A tyrosine on a loop of the bacterial transcriptional regulator MntR stood out in the site addressed here, among helices bearing leucines and phenylalanines and a scattering of charged and polar side chains. The starting binder was a helical minibinder of 65 residues. All structures and binding effects below were computed, and none was measured.

Target sequence: MVNIGKKVTASKEDYLKAIWSLSERHTETAQEAGTNDLSALLGVSPPAVSKMLKQMEQQALIAHTPYRGVSLTKKGRQVALKIVRRHRLLECFLVEVLKYDLHEAHDESERLEHHISHRFEEQIDALLGHPDRCPHGSPIPNRNGDFRSGSLR

Starting binder: MSEPEKRFIELAKNDPEEAGEIFRELAKNGMKEAALVFLELFAQYLEGEPYEVFKKVKEEIKSSQ

The predicted pose of the binder on its target:
């Protein structure tokens, strides 16, 4: 049985990022993420998606919305946007300091985002000059998970 | 040379332990060989104590699992 307060795993962080992408990234009005859309986006079977979402609901990371699918709780959104911020900062660092190409930077960032420390994150933010956007042009959310007004997410 | 690269080299000169810690964390998280390559590369801009710190960090990473 999973205990309340257990650390969010890398797999759950990937799900939270995907739910954010489907439900909040492109709209100012929150929408629900459908399980079939999550299955397609994550490359995971629908039964596996359903099992993971049940666990994440038990951890209060998501909420089930009858007839529609799932949405992020405040807790889940905070985790999702922390990971989005790490991903986008890591891409900048790998490209601009370590000279990775964009594709390599994306792949490494997908792995590293789950494991780097808060200290590491703050260091690369400072070295990069507190960048507003990643190399792909996507805005980097601030430490509180906020985007600049009017920015595409 | 980009501004972030210049800032990193300046950090390595002024606080080499902090700069070295960036590479320790990369190595710990599956980028050991990349960390070693970049430690060697950036060490070329260093001398004296900062250079010795980067050399020490490189040896520590080489000997770690």
């Amino acid at each position: 049985m999973v205990n309340i307060g257990k650390k969010v795993t890398a797999s759950k962080e990937d799900y939270l990022k995907a739910i954010w992408s489907l439900s909040e990234r492109h709209t100012e009005t929150a929408q629900e993420a459908g399980t079939n859309d999550l299955s397609a986006l994550l490359g995971v079977s629908p039964p596996a998606v359903s099992k993971m979402l049940k666990q994440m609901e038990q951890q209060a990371l998501i909420a089930h919305t009858p007839y529609r699918g799932v949405s992020l709780t405040k807790k889940g959104r905070q985790v999702a946007l922390k990971i989005v911020r790490r991903h986008r900062l890591l891409e900048c660092f790998l490209v601009e300091v370590l000279k990775y190409d964009l594709h390599e930077a994306h792949d490494e960032s997908e792995r590293l985002e789950h494991h780097i420390s808060h200290r590491f994150e703050e260091q690369i933010d400072a070295l990069l000059g507190h960048p507003d956007r990643c190399p792909h042009g996507s805005p980097i959310p601030n430490r509180n998970g906020d985007f600049r007004s009017g920015s595409l997410r | 040379m980009s501004e972030p690269e210049k800032r990193f080299i300046e950090l390595a000169k002024n606080d080499p332990e902090e700069a070295g810690e960036i590479f320790r964390e990369l190595a710990k998280n599956g980028m050991k060989e990349a960390a070693l390559v970049f430690l060697e590369l950036f060490a070329q801009y260093l001398e004296g104590e900062p250079y010795e710190v980067f050399k020490k960090v490189k040896e520590e990473i080489k000997s770690s699992q």

At the start, the binder's helix 1 lay against target E96, V97, K99, L127 and L128. Helix 2 ran past target S117, R119, F120 and Q123, while the following loop and helix 3 met that tyrosine, Y100. Each round made a single edit to the baseline, the best design up to that point.

## Round 1: F8A

As for F8A, the binder ended up with weaker predicted binding. F8, in binder helix 1, had rested against target L127, whereas alanine only grazed L127 and V97. Removing the ring probably left this hydrophobic patch poorly covered. The starting design remained the baseline.

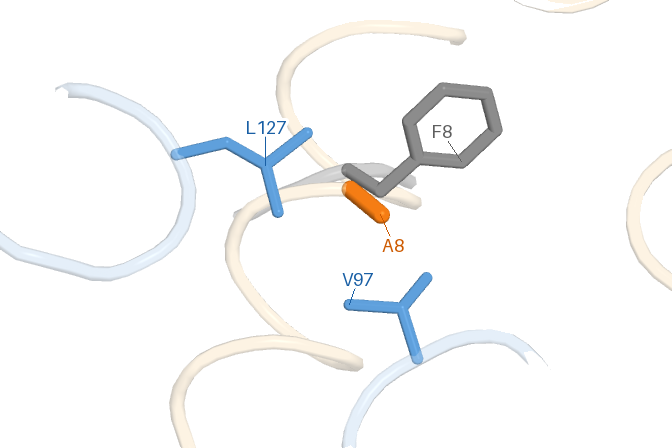
F8A beside target V97 and L127, with the old side chain gray, the new one orange and target residues blue, as in all close-ups. Throughout, dashed lines are the polar contacts of just the one model drawn; some don't hold up in repeat predictions, and the text doesn't count them.

## Round 2: A34L

The predicted effect of A34L on binding was a large reduction. In binder helix 3, alanine had only brushed target Y100, and leucine reached both Y100 and L98. Binder M31 gained contact with target E108, but binder F38 came away from Y100. The larger side chain may have crowded a spot already well filled, and the edit was dropped.

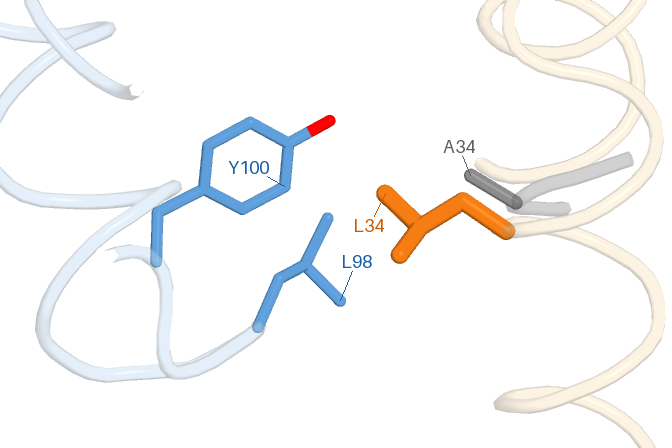
A34L with target L98 and Y100.

## Round 3: E18A

E18A seemed to help binding in the prediction. E18, in binder helix 2, had formed a salt bridge with target R119 and a hydrogen bond with Q123, while alanine merely skimmed Q123. Elsewhere, binder I22, L26 and M31 picked up target F93, L112 and E108 respectively, and binder F8 and L11 lost their packing on L127.

Exposed polar pairs often contribute little because water competes for them, and the small side chain may have let helix 2 settle closer to the hydrophobic surface. E18A entered the baseline.

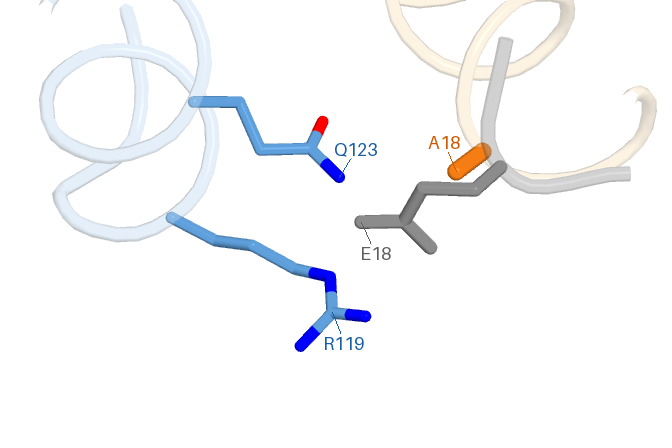
E18A with target R119 and Q123.

## Round 4: A18V

Had A18V been adopted, the target would have been held much more weakly, by prediction. Valine made only glancing contact with target R119 and Q123. Binder F8 regained target L127, but R7 lost its hydrogen bond to that residue's backbone and L26 left target L112. Valine branches close to the backbone and suits a helix less well than alanine, which could explain why added bulk brought no benefit. Alanine stayed.

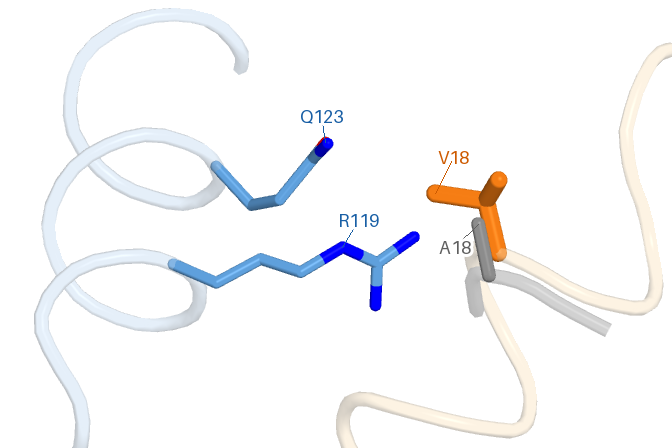
A18V with target R119 and Q123.

## Round 5: R7K

The R7K variant was expected to bind far more weakly than the baseline. Arginine in binder helix 1 had lain against target L127 and donated a hydrogen bond to its backbone. Lysine hardly reached it, and binder N29 also lost target H115. A new hydrogen bond from binder S2 to target K99 and renewed F8 packing on L127 did not compensate. In this pose, arginine's reach apparently mattered more than its charge, and it was retained.

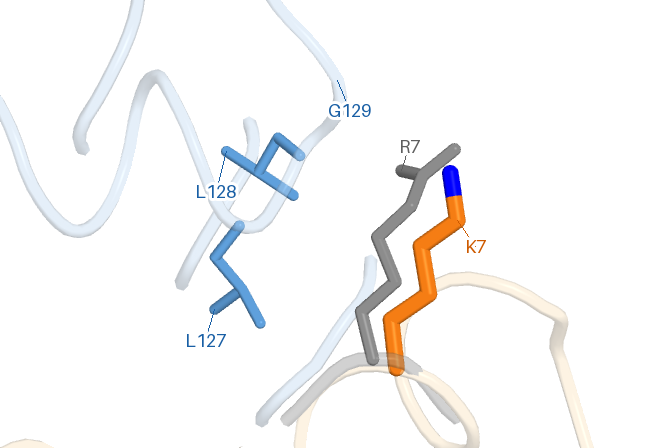
R7K with target L127, L128 and G129.

## Round 6: S2E

As for S2E, the binder came out with much poorer predicted binding. Serine, in the binder's N-terminal loop, had hydrogen-bonded to the backbone of target E96. Glutamate exchanged that bond for a salt bridge with target K99, while binder F8 gained target L127 and L26 lost L112. A flexible, exposed ion pair was probably a poor substitute for a short hydroxyl anchor, especially beside the acidic E96. The baseline was unchanged.

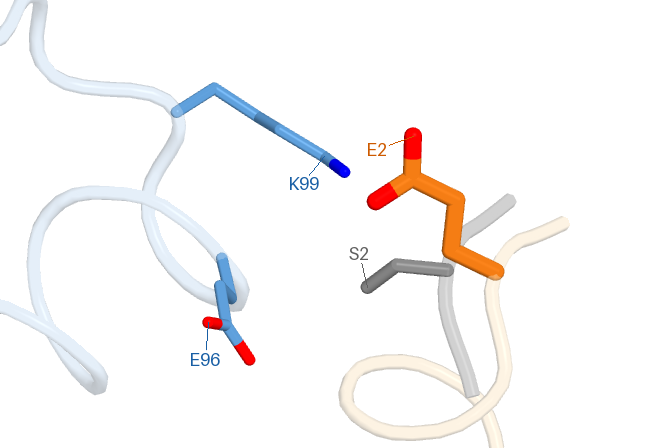
S2E with target E96 and K99.

## Round 7: P4G

The computed effect of P4G on binding was an improvement. Proline, early in binder helix 1, had pressed on target E96 and L128, and glycine only grazed E96 and V97. Its neighbour E5 now made a backbone-to-backbone hydrogen bond with target E96 and packed on K99 in place of a salt bridge. Binder F8 returned to target L127, although the R7 hydrogen bond and the contact of L26 with target L112 disappeared.

Removing the ring plausibly let the two backbones approach each other. The baseline became E18A/P4G.

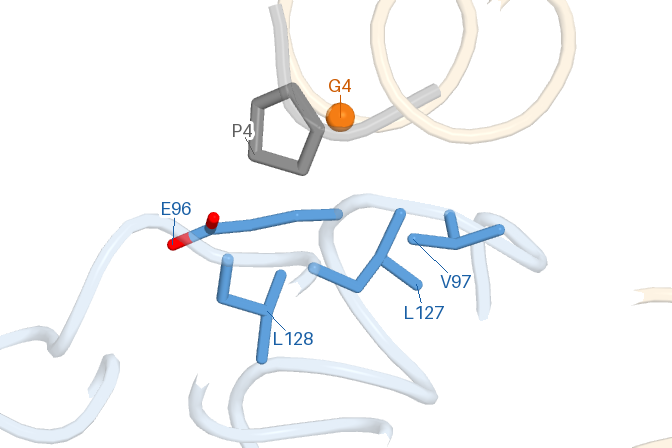
P4G with target E96, V97, L127 and L128.

## Round 8: S63E

S63E seemed not to matter for predicted binding. Neither serine nor glutamate at this position in binder helix 4 made lasting contact with the target, so the added charge had no evident partner. The edit was not carried forward.

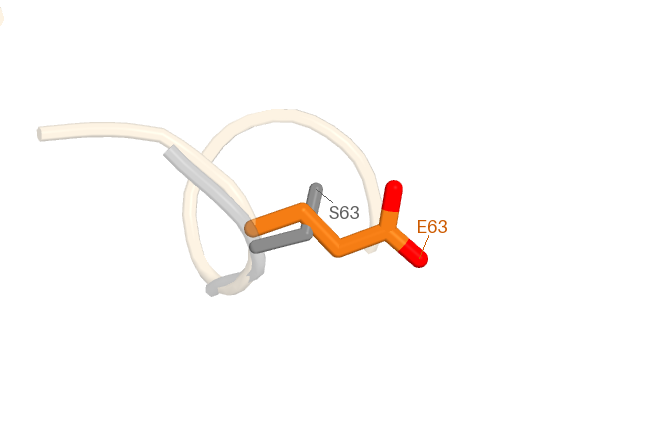
S63E, with no target residue near enough to be drawn.

## Round 9: N29G

With N29G adopted, the modelled hold on the target would have been far weaker. Asparagine in binder helix 2 had only light contact with target R111, L112 and H115, and glycine still brushed the last two. Binder R7 gained a hydrogen bond to the backbone of target L128, while binder F23 lost target L98. These shifts did not readily explain so large a drop, though glycine may have loosened the helix. N29 was kept.

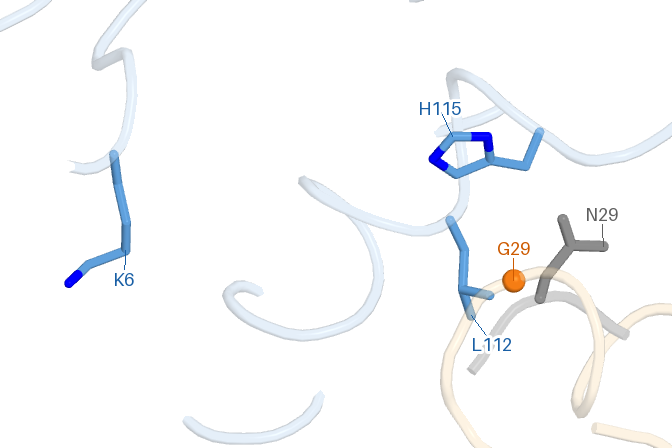
N29G with target K6, L112 and H115.

## Round 10: F23R

The F23R variant was predicted to bind much more weakly than the baseline. Phenylalanine in binder helix 2 had sat against target L98, and with arginine no reliable complex was obtained. A charge probably fitted badly in these nonpolar surroundings, and the binder's own packing may also have suffered. The edit was discarded.

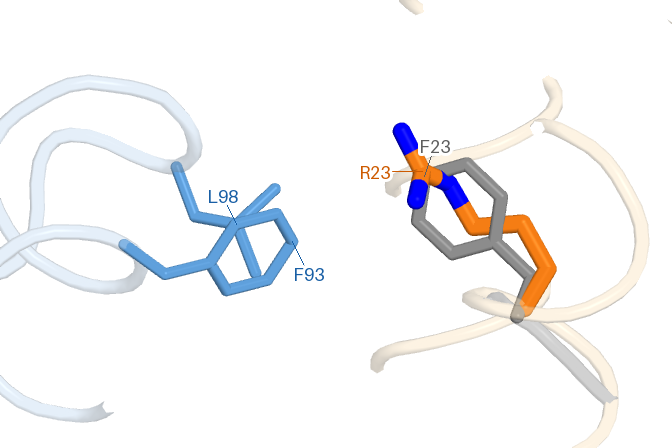
F23R laid onto the earlier design's pose, with target F93 and L98.

## Round 11: E25R

As for E25R, the binder ended up far worse in predicted binding. E25, in binder helix 2, had hydrogen-bonded to both the backbone and the side chain of target S117 while lying against F120. The arginine variant could not be placed on the target with confidence. A carboxylate can accept bonds from a backbone amide and a hydroxyl, whereas arginine's side chain is a donor, so the edit likely destroyed this match. Glutamate stayed.

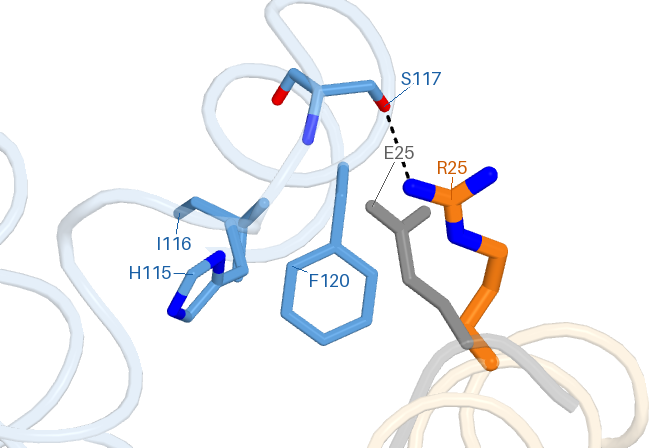
E25R with target H115, I116, S117 and F120.

## Round 12: F38I

The effect of F38I, judged against the baseline, was a steep fall in predicted binding. The ring in binder helix 3 had covered target L98 and Y100, and isoleucine gave no dependable binding pose. Hydrophobicity alone was evidently insufficient, perhaps because the shorter, branched side chain lacked the necessary reach. The edit was dropped.

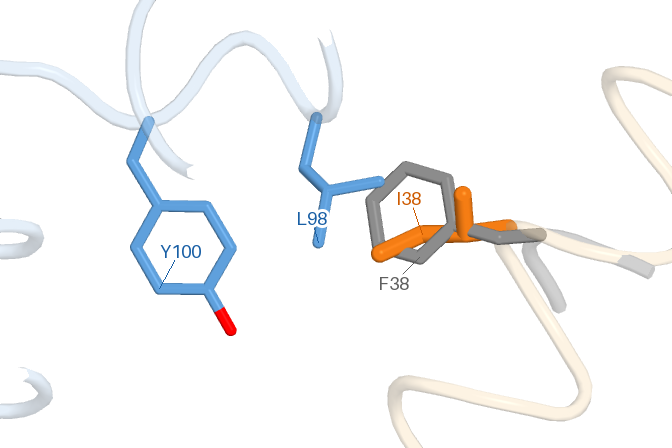
F38I with target L98 and Y100.

## Round 13: F38K

F38K appeared to help binding, as modelled. Lysine gave up the ring's contact with target Y100 but still lay along L98, and it added a hydrogen bond to the L98 backbone. Its long, unbranched chain seemed to supply the reach that isoleucine lacked, with a terminal amine suited to a backbone carbonyl. The baseline became E18A/P4G/F38K.

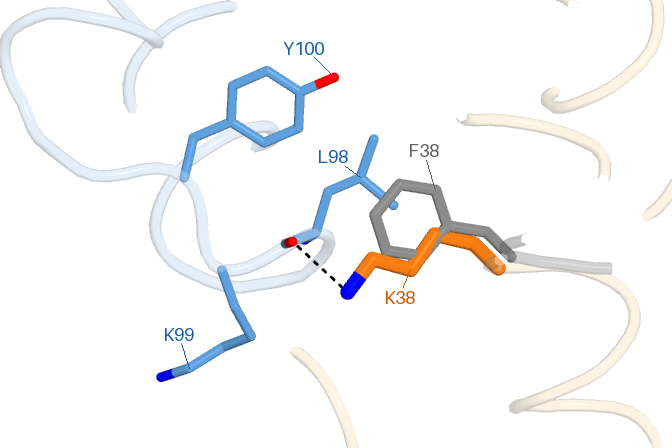
F38K with target L98, K99 and Y100.

## Round 14: G4D

Had G4D been adopted, the target would have been held far more loosely in the prediction. Where glycine had left room, aspartate pressed on target E96 and L128, bringing its negative charge close to that of E96. Binder E5 lost its backbone bond to E96 and its packing on V97, reverting to the K99 salt bridge, and binder N29 gained target L112. As with proline, a side chain here seemed to keep the backbones apart, now with repulsion added. Glycine stayed.

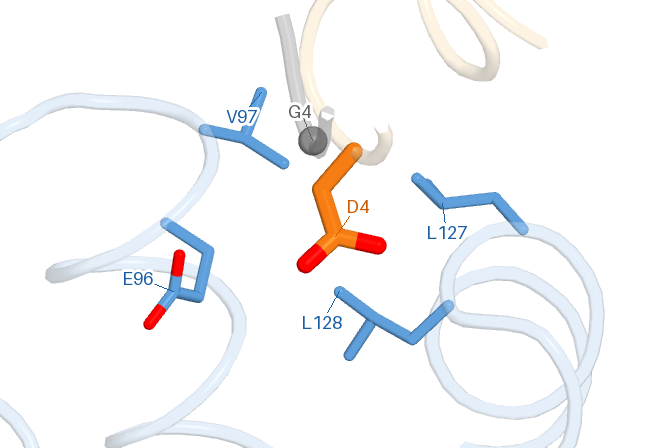
G4D with target E96, V97, L127 and L128.

## Round 15: L11F

The L11F variant showed predicted binding on par with the baseline. Both side chains, in binder helix 1, rested on target L127. Binder F8 gained target F93 as L26 lost it, and binder R7 left L127. The larger ring seemed to redistribute packing without adding to it, so leucine was retained.

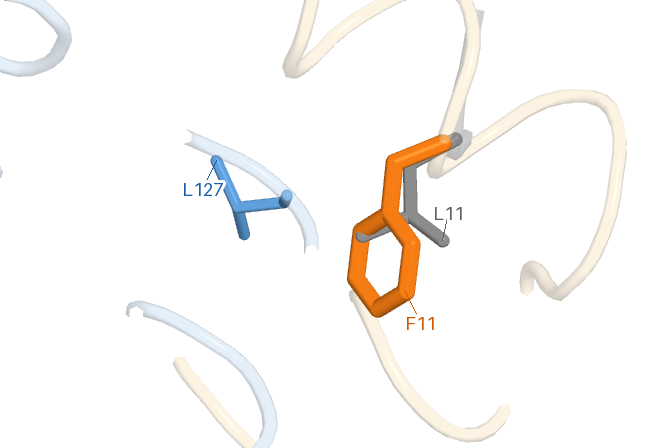
L11F with target L127.

## Round 16: E25Y

As for E25Y, the binder ended up binding less well in the model. Tyrosine lay against target I116 and F120 and kept a hydrogen bond to the S117 backbone. However, the bond to the S117 side chain was gone, and binder L26 lost target F120. Tyrosine's hydroxyl could apparently do part of glutamate's job, which would explain a milder loss than with arginine. E25 remained.

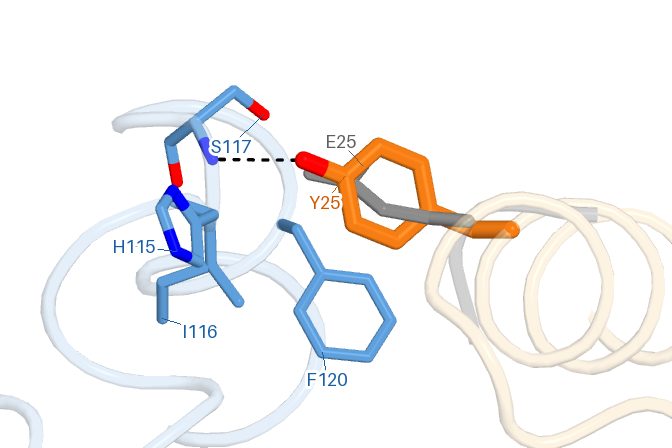
E25Y with target H115, I116, S117 and F120.

## Round 17: R7K

The predicted effect of R7K, tried again on the newer baseline, was neutral. Arginine had been packing on target L127 and L128, and lysine only skimmed them and G129. Unlike in round 5, arginine had no backbone hydrogen bond to lose, which probably explained the different result. The baseline kept R7.

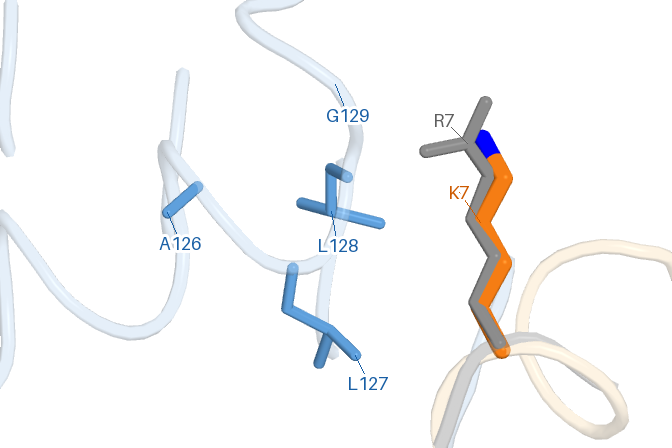
R7K with target A126, L127, L128 and G129.

## Round 18: M31F

M31F seemed to hurt predicted binding badly. In the binder loop after helix 2, phenylalanine touched the same target residues as methionine: Y100, E108 and L112. Binder N29 gained packing on L112 but lost its backbone hydrogen bond to target R111, and the distant backbone bond between binder E5 and target E96 also broke. The rigid ring may have shifted the whole binder where methionine could bend to fit. The edit was not kept.

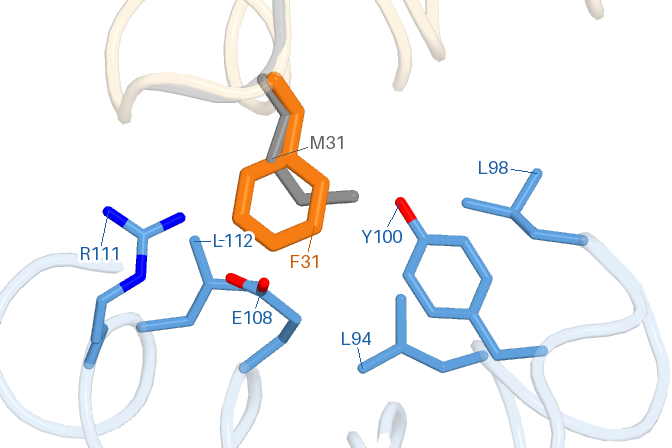
M31F with target L94, L98, Y100, E108, R111 and L112.

## Round 19: S2T

With S2T adopted, the target would have been held about equally tightly, by prediction. Threonine in the binder's N-terminal loop preserved serine's hydrogen bond to the backbone of target E96 and added packing on K99. The shared hydroxyl seemed to be what counted, and serine stayed.

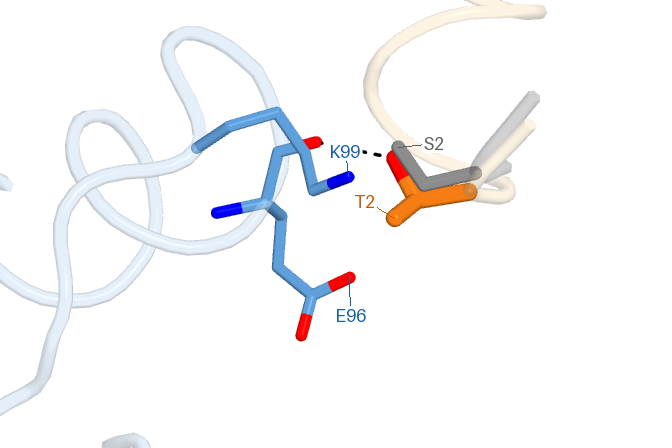
S2T with target E96 and K99.

## The resulting design

The best design overall was E18A/P4G/F38K, reached in round 13. Its interface was modelled with confidence, and its predicted binding was far better than that of the starting design.

Final binder: MSEGEKRFIELAKNDPEAAGEIFRELAKNGMKEAALVKLELFAQYLEGEPYEVFKKVKEEIKSSQ

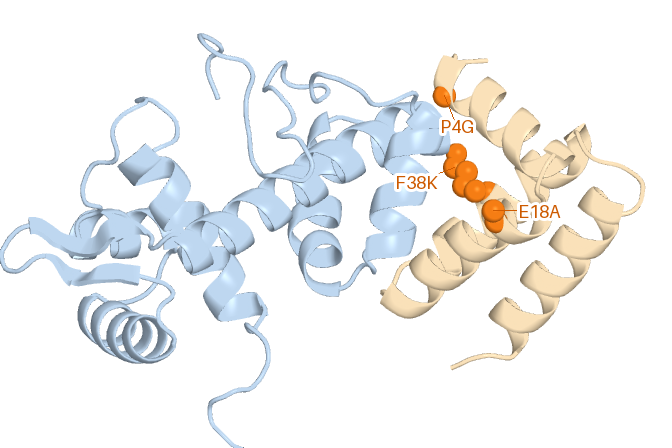
The final complex, with the target pale blue, the binder pale orange and the side chains that differ from the start as orange spheres.

## What the predictions favored

The predictions favored a hydrophobic centre, with binder F8 and L11 on target L127, F8 and F42 on V97, and I22 and L26 on F93 and F120. Position 8 did better with its ring than with alanine, while position 11 accepted leucine or phenylalanine. Phenylalanine at 23 and flexible methionine at 31 were worth preserving.

Around that centre, they favored hydrogen bonds to the target's backbone: from a small hydroxyl at binder position 2 and the main chain of E5 to E96, from glutamate at 25 to S117, and from lysine at 38 to L98. Asparagine at 29, whose backbone bonded to target R111, was preferred to glycine. Arginine at 7 outperformed lysine only in the pose where it bonded to the L127 backbone.

Small residues were favored at close approaches, with glycine at binder position 4 and alanine at 18 and 34. The things to avoid were acidic side chains at 2 and 4 near target E96, arginine at 23 or 25, branched side chains at 18 and 38, and a rigid ring at 31. Salt bridges to target K99 and R119 were dispensable, and added contact was of little predicted value when it disturbed the fit elsewhere.